Nanobody design against human potassium channel subfamily T member 1

The target is the channel's RCK N-terminal domain: EKHVVLCVSSLKIDLLMDFLNEFYAHPRLQDYYVVILCPTEMDVQVRRVLQIPLWSQRVIYLQGSALKDQDLMRAKMDNGEACFILSSRNEVDRTAADHQTILRAWAVKDFAPNCPLYVQILKPENKFHVKFADHVV

The starting nanobody, numbered sequentially along its chain: EVQLVESGGGLVQPGGSLTLSCAASGSGFSLGVAAWYRQAPGKKRELVAGIGRRGGALYMDSVKGRFTISRDNAKNSVYLQMNSLRAEDTAVYYCAAAISGTTSDDLYWGQGTLVTVSS

In silico complex, binder last:
């Protein structure tokens, strides 16, 4: 079945809802699964939302890291239709966050070179380091 | 406890070469994404090169063409071949890697090896 993977370092309810609402607003994507790959446990608000039938049928949360091949395998990244690597806008050390994002992006590109890759970089000067991605925002 | 240990640093003249090695201690695990960082005096630690488990390499522009990152997964080891060294490459070089067996994003870090490029 068709799926995309959403990689984040931590998942807040605002980021989750923004992504899901935008993603599922497209009629052709309604049958897609969203696999969330995040190293931390779900917080209470995210858990509550993902139990709602609207989301629970299509959205899967996997606790894991994009820096590790076994977790990329669990997310079936090599068969994904796209991968999104997003960052929190509230990062205190934006350079350190961008360095982590660069490594996640490279890990995904190394693992699944044919998977379209969309990467969010917080500081504009760091965008040069992810030119290998299909989209950089 | 897993430890990363760097070696191969030293004093070298401009234009010279060094090979840095990073070996992970212990057994029963594998390295995921790995990277070399460096920190020059008075500067923030910066990414130099990264390598995925399948061997795909990424380089910062300042070192592209001069440095080569590689890995040996059987030995849980990561290497940095540094050629055409310049004075501005002087720094403490750190190995960092993700480790199998947890779901954490944490990178494990070595204690660093000093590279000095000076006449």
């Amino acid at each position: 079945e068709k799926h995309v993977v959403l990689c984040v370092s931590s998942l807040k309810i605002d980021l989750l809802m923004d992504f899901l609402n935008e993603f599922y607003a497209h009629p052709r994507l309604q049958d897609y699964y969203v696999v969330i790959l995040c190293p931390t446990e779900m917080d209470v608000q995210v858990r509550r939302v993902l139990q709602i039938p609207l989301w629970s049928q299509r959205v899967i949360y996997l606790q894991g890291s994009a820096l590790k091949d076994q977790d990329l395998m669990r997310a079936k990244m090599d068969n994904g239709e796209a991968c999104f690597i997003l960052s929190s806008r509230n990062e205190v050390d934006r350079t350190a966050a961008d360095h982590q994002t660069i490594l996640r992006a490279w890990a995904v590109k190394d693992f699944a070179p044919n998977c379209p890759l969309y990467v969010q970089i917080l500081k504009p000067e760091n965008k040069f380091h992810v030119k290998f991605a299909d989209h950089v925002v | 406890e897993v430890q990363l240990v760097e070696s191969g640093g030293g004093l070298v003249q401009p234009g010279g070469s060094l090979t840095l090695s990073c070996a992970a201690s212990g057994s029963g695990f594998s390295l995921g994404v790995a990277a070399w960082y460096r920190q020059a005096p008075g500067k923030k630690r910066e990414l130099v090169a990264g390598i995925g488990r399948r061997g795909g390499a990424l380089y910062m522009d300042s070192v592209k063409g001069r440095f080569t990152i590689s890995r040996d997964n059987a030995k849980n080891s990561v290497y940095l071949q540094m050629n055409s060294l310049r004075a501005e490459d002087t720094a403490v070089y750190y190995c960092a890697a993700a480790i199998s067996g947890t779901t954490s994003d944490d990178l494990y870090w070595g204690q660093g090896t000093l590279v000095t490029v000076s006449s």

All structures and binding effects here come from computation rather than measurement.

1. I99E changes a CDR3 isoleucine that makes a backbone hydrogen bond to target Lys68. Through this change, predicted affinity falls. Glu99 keeps the bond, but binder Val33 and Ala98 lose contacts with target Leu67, so the isoleucine may help position the loops.

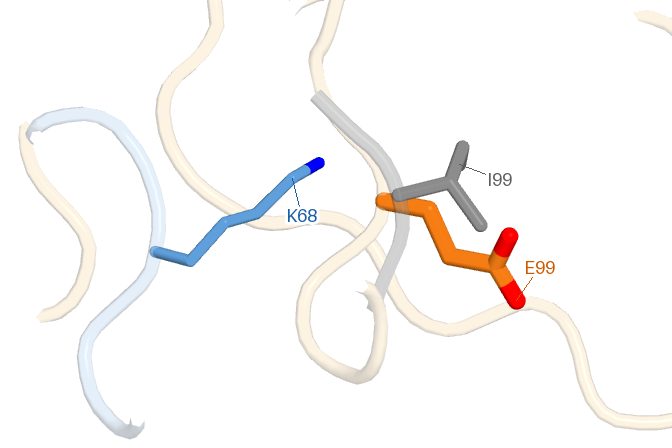
I99E beside target Lys68, with the old side chain in gray, the new one in orange and the target in blue. In every panel, a dashed line is a polar contact in that particular model; a bond that most other predictions lack is treated as absent in the text.

2. G56Y/T103L changes CDR2 Gly56, whose backbone bonds to target Trp106 and Asp110, and CDR3 Thr103, which lies against target Gln63 and Gly64. If the pair goes ahead, the current lead is expected to remain the better binder. Tyr56 meets target Lys109 and Asp110 but gives up the Trp106 bond, while Leu103 only grazes target Lys68. Either change could be responsible.

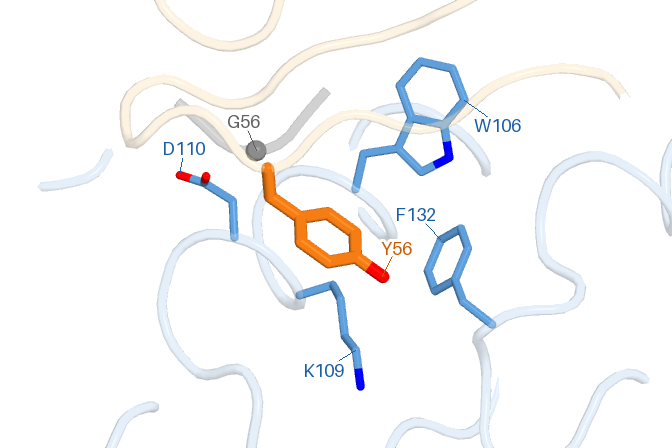
G56Y with target Trp106, Lys109, Asp110 and Phe132.

3. R53I/I99W replaces CDR2 Arg53, which rests on target Asp69 and makes a backbone bond to Asp110, and Ile99, bonded to target Lys68. With this pair, predicted binding weakens. Both new residues make only glancing contact, and losing the backbone bonds probably contributes.

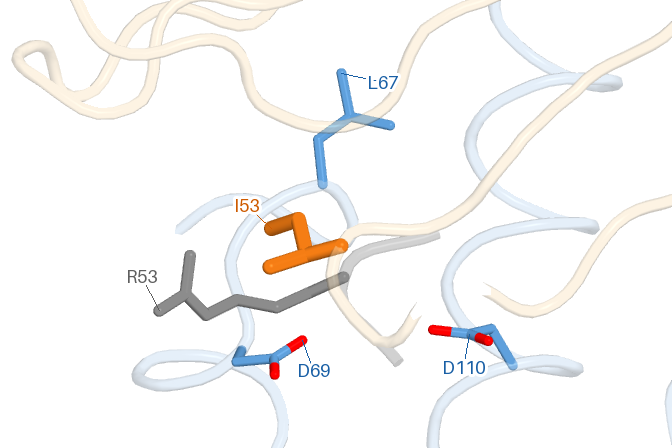
R53I with target Leu67, Asp69 and Asp110.

4. G101S changes a CDR3 glycine that just brushes target Gln70. It is neutral for predicted binding and is not kept. Ser101 finds no lasting partner, which suggests it lies outside the working interface.

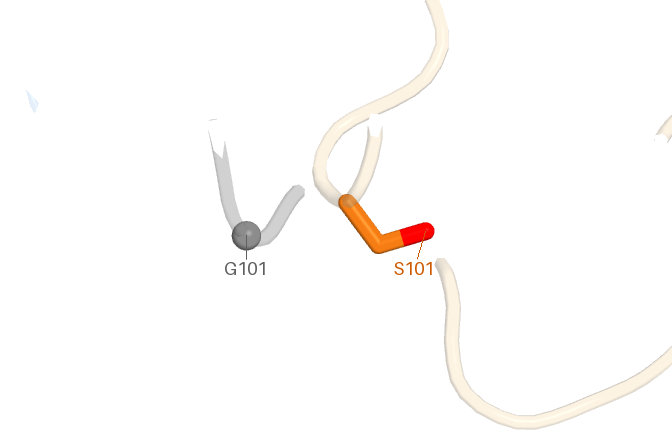
G101S, with no target residue near enough to draw.

5. L58V shortens a CDR2 side chain lying against target Trp106 and Phe132. The modified binder's computed affinity holds steady, and the starting design stays the current lead. Val58 reaches both aromatic rings, apparently preserving enough hydrophobic contact.

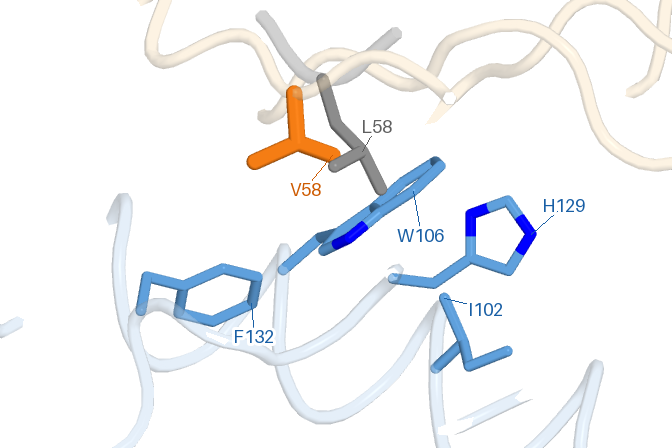
L58V with target Ile102, Trp106, His129 and Phe132.

6. I99Q puts a neutral amide in place of the isoleucine that bonds to target Lys68. If it is adopted, the mutant is predicted to bind less well than the current lead. That backbone bond survives, but those from binder Val33 to target Leu67 and from binder Arg53 and Arg54 to target Asp110 disappear. Charge alone therefore seems unlikely to explain the I99E result.

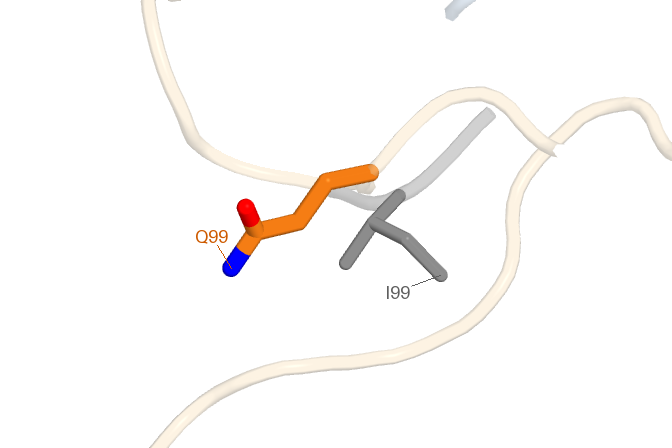
I99Q, with no target residue within drawing distance.

7. G32E gives a side chain to a CDR1 glycine in faint contact with target Leu67. With G32E, predicted binding improves, and the mutant becomes the current lead. Glu32 lies along target Lys68 and hydrogen-bonds to the backbone of target Asp69, while binder Arg54 gains a salt bridge to that aspartate. The added reach to this target loop probably explains the gain.

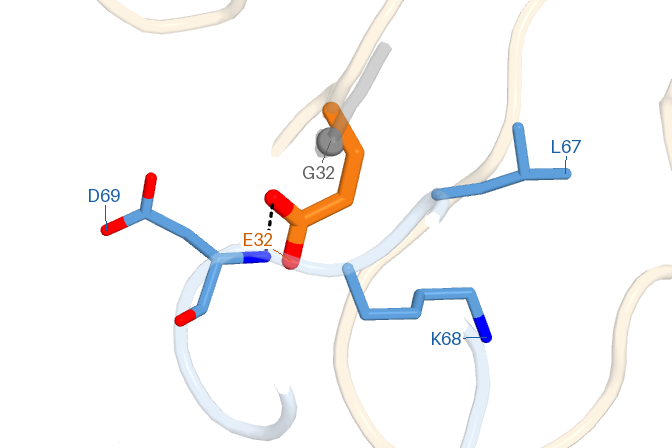
G32E with target Leu67, Lys68 and Asp69.

8. R54L/L58S changes Arg54, which pairs with target Asp69 and touches Asp110 and Phe111, and Leu58, now resting on target Trp106. The pair is slightly favorable for modelled binding and is carried forward. Leu54 retains only the Asp110 contacts, and Ser58 still meets Trp106. The benefit may be indirect, since binder Leu47 settles against target His99, Ile102 and Trp106.

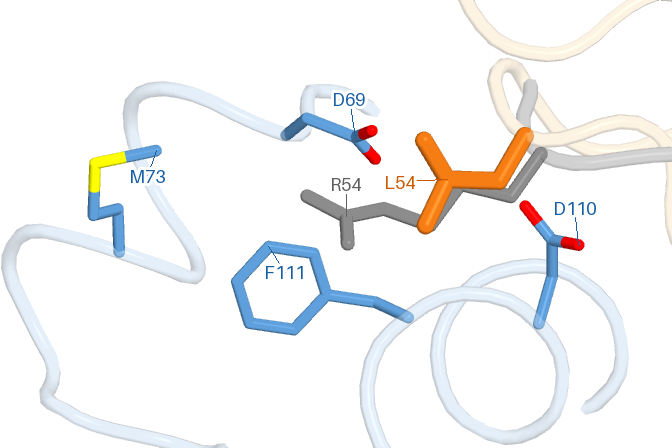
R54L with target Asp69, Met73, Asp110 and Phe111.

9. T103Y enlarges the CDR3 threonine that sits against target Gln63 and Gly64. This change leaves predicted affinity about level and is set aside. Tyr103 keeps both contacts and adds target Arg74, but the extra contact seems to count for little.

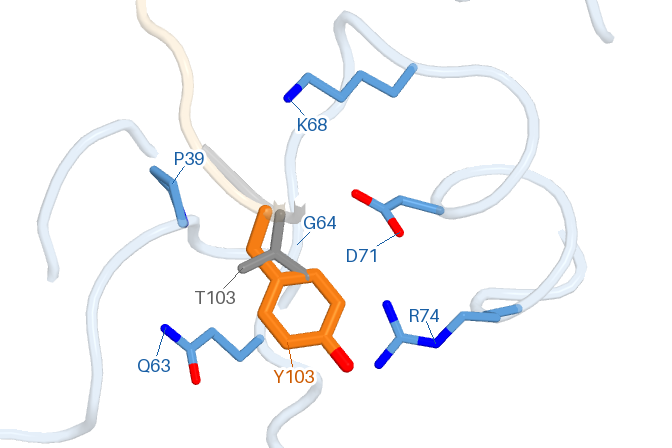
T103Y with target Gln63, Gly64 and Arg74.

10. R53L/S58F replaces Arg53, in contact with target Asp69 and Asp110, and Ser58, on target Trp106. If both go ahead, the current lead is expected to be slightly outperformed, so both are kept. Leu53 preserves the arginine's contacts, Phe58 spans target Trp106, Lys109 and Phe132, and binder Asp61 gains a salt bridge to target Lys131. A ring plausibly suits this aromatic patch, though neither change is tested alone.

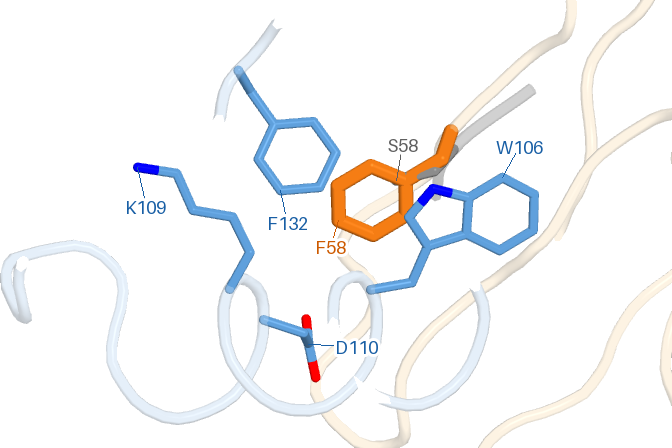
S58F with target Trp106, Lys109, Asp110 and Phe132.

11. E32N/V33Y alters CDR1 at Glu32, which engages target Lys68 and Asp69, and Val33, which touches target Leu67 and Ala107. With these changes, computed binding weakens. Asn32 keeps the glutamate's packing and hydrogen bond, and Tyr33 adds target Leu103, Trp106 and a backbone bond to Leu67. However, binder Tyr37 leaves target His99, so the bulky ring may disturb how the framework sits.

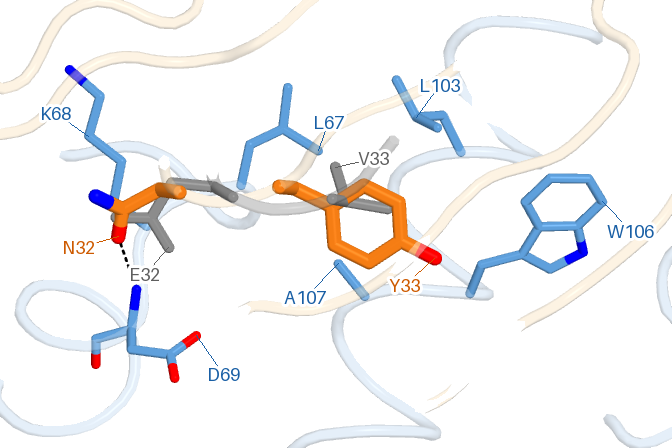
E32N/V33Y with target Leu67, Lys68, Asp69, Leu103, Trp106 and Ala107.

12. L54R/L107P changes Leu54, on target Asp110, and CDR3 Leu107, on target Leu103. The pair is predicted to be neutral for binding and is not retained. Arg54 recovers its salt bridge to target Asp69, and Pro107 still touches Leu103. Losses elsewhere, including CDR3 hydrogen bonds to target Lys68, may offset the gains.

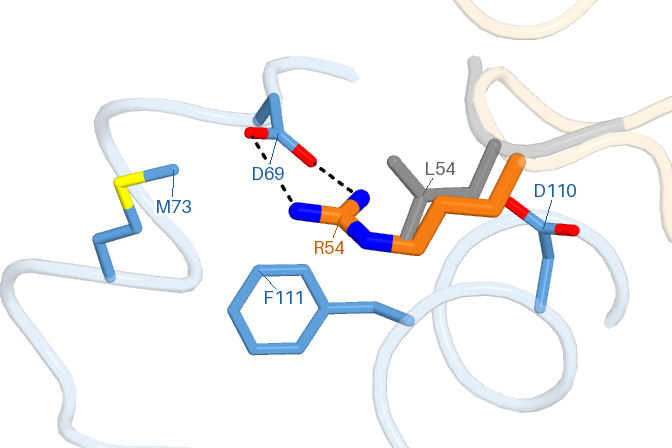
L54R with target Asp69, Met73, Asp110 and Phe111.

13. V33I/D105W replaces Val33, against target Leu67 and Ala107, and CDR3 Asp105, which touches target Pro39 and Leu67, hydrogen-bonds to Ser65 and pairs with Arg104. Through these changes, predicted affinity falls sharply. The binder shifts on the target, Ile33 adds target Leu103 and Trp106, and Trp105 spreads over target Pro39, Gln63 to Ser65 and Asp71 without the salt bridge. Extra bulk at either position may force a poorer overall fit.

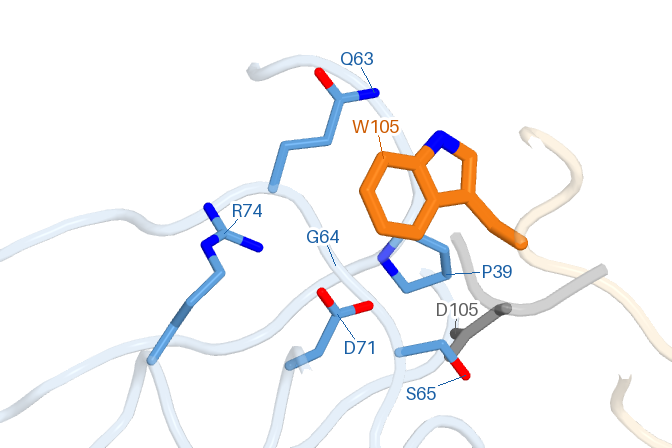
D105W with target Pro39, Gln63, Gly64, Ser65 and Asp71, with the old binder overlaid on the new pose.

14. G50M changes a CDR2 glycine that scarcely reaches target Trp106. If it goes ahead, the mutant is predicted to edge past the current lead, and it is carried forward. Met50 nestles among target Ile102, Leu103, Trp106 and Phe132, and binder Tyr37 gains a hydrogen bond to target His99. The flexible side chain likely fills hydrophobic space, although binder Leu47 loses contacts there, perhaps limiting the gain.

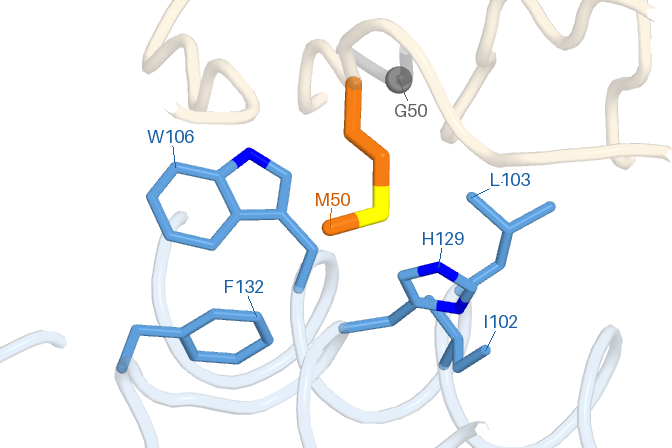
G50M with target Ile102, Leu103, Trp106, His129 and Phe132.

15. A98M/L107K alters CDR3 at Ala98, on target Leu67, and Leu107, now surrounded by target Leu67, His99, Gln100 and Leu103. With this pair, predicted binding weakens greatly. The binder cannot be placed reliably, so no new contacts can explain the result. Crowding at position 98 and burial of a charge at 107 are both plausible.

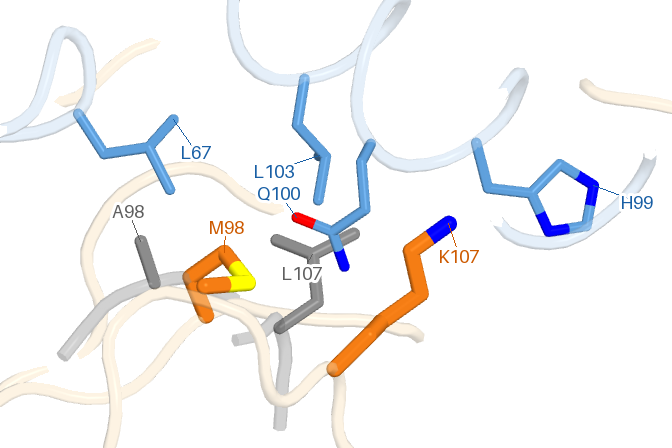
A98M/L107K with target Leu67, His99, Gln100 and Leu103.

16. M50I/D105L changes Met50, in the hydrophobic patch around target Trp106, and Asp105, which now simply rests on target Pro39 and Ser65. The pair is neutral for computed binding, and the current lead stands. Of those partners, Ile50 keeps only Trp106 and Leu105 only Pro39. The contacts do not explain why these losses are tolerated.

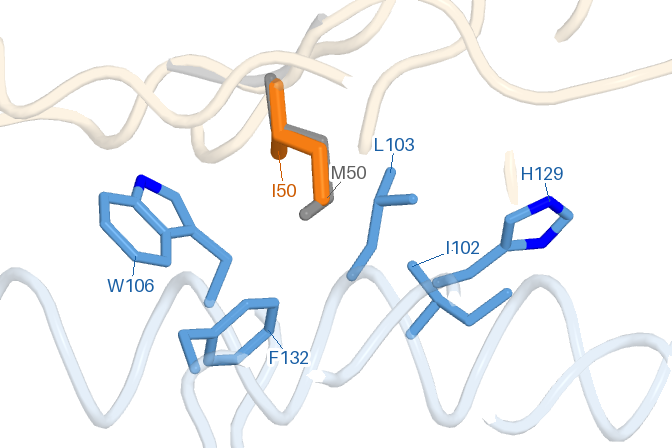
M50I with target Ile102, Leu103, Trp106, His129 and Phe132.

17. S30T/F58Y changes CDR1 Ser30, which has no stable target partner, and Phe58, against target Trp106 and Phe132. After this modification, predicted affinity holds steady, and neither change is kept. Thr30 remains unengaged and Tyr58 meets the same rings, so the added methyl and hydroxyl appear to matter little.

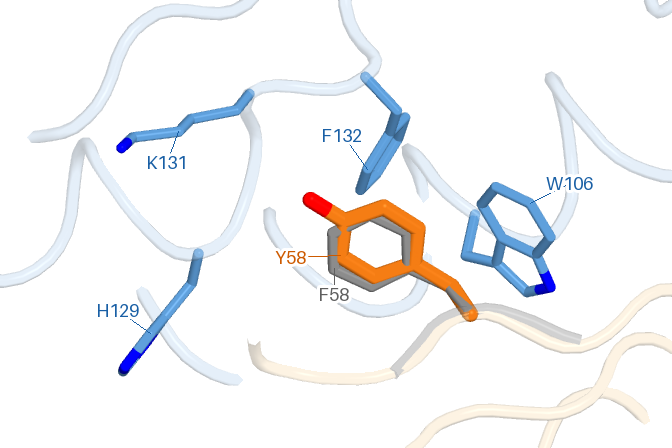
F58Y with target Trp106, His129, Lys131 and Phe132.

The best design carries G32E/G50M/R53L/R54L/L58F, has a confidently modelled interface and is predicted to bind far better than the start: EVQLVESGGGLVQPGGSLTLSCAASGSGFSLEVAAWYRQAPGKKRELVAMIGLLGGAFYMDSVKGRFTISRDNAKNSVYLQMNSLRAEDTAVYYCAAAISGTTSDDLYWGQGTLVTVSS

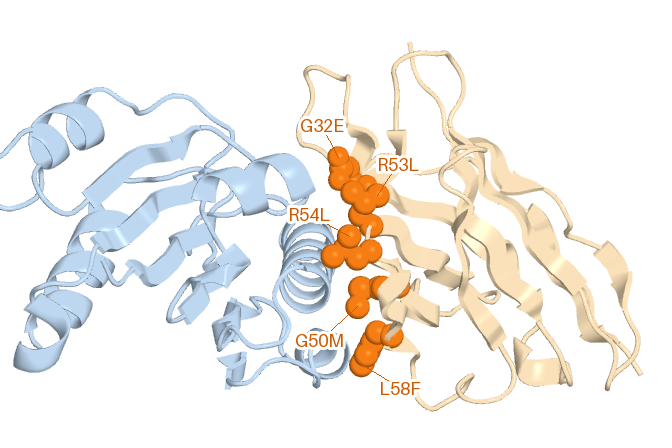
The final complex, with the target in pale blue, the binder in pale orange and side chains that differ from the start as orange spheres.

The predictions favor a binder that grips the target's Leu67 to Asp69 stretch while covering the hydrophobic surface formed by Ile102, Leu103, Trp106 and Phe132. The clearest single gain comes from glutamate at binder position 32, which reaches target Lys68 and the Asp69 backbone. Methionine at binder position 50 adds a slight gain on the hydrophobic surface, and isoleucine is tolerated there alongside D105L. Binder position 58 accepts varied side chains, with phenylalanine and tyrosine both covering target Trp106 and Phe132.

Binder positions 53, 54 and 56 hold target Asp110 through backbone bonds, so leucines can replace both arginines, while glycine remains the supported choice at 56. The framework contributes too, with Tyr37 on target His99, Met60 on target Phe128 and His129, and salt bridges from Lys44 to target Glu125 and from Asp61 to target Lys131.

The predictions also favor keeping binder Val33 and Ala98 small, position 99 as isoleucine and position 107 nonpolar. They argue against glutamate or glutamine at 99 and, less certainly because the changes come in pairs, against added bulk at 33, 56, 98 or 105 and lysine at 107. A larger side chain that touches more of the target can still accompany weaker predicted binding, so the fit of the whole interface is the better guide.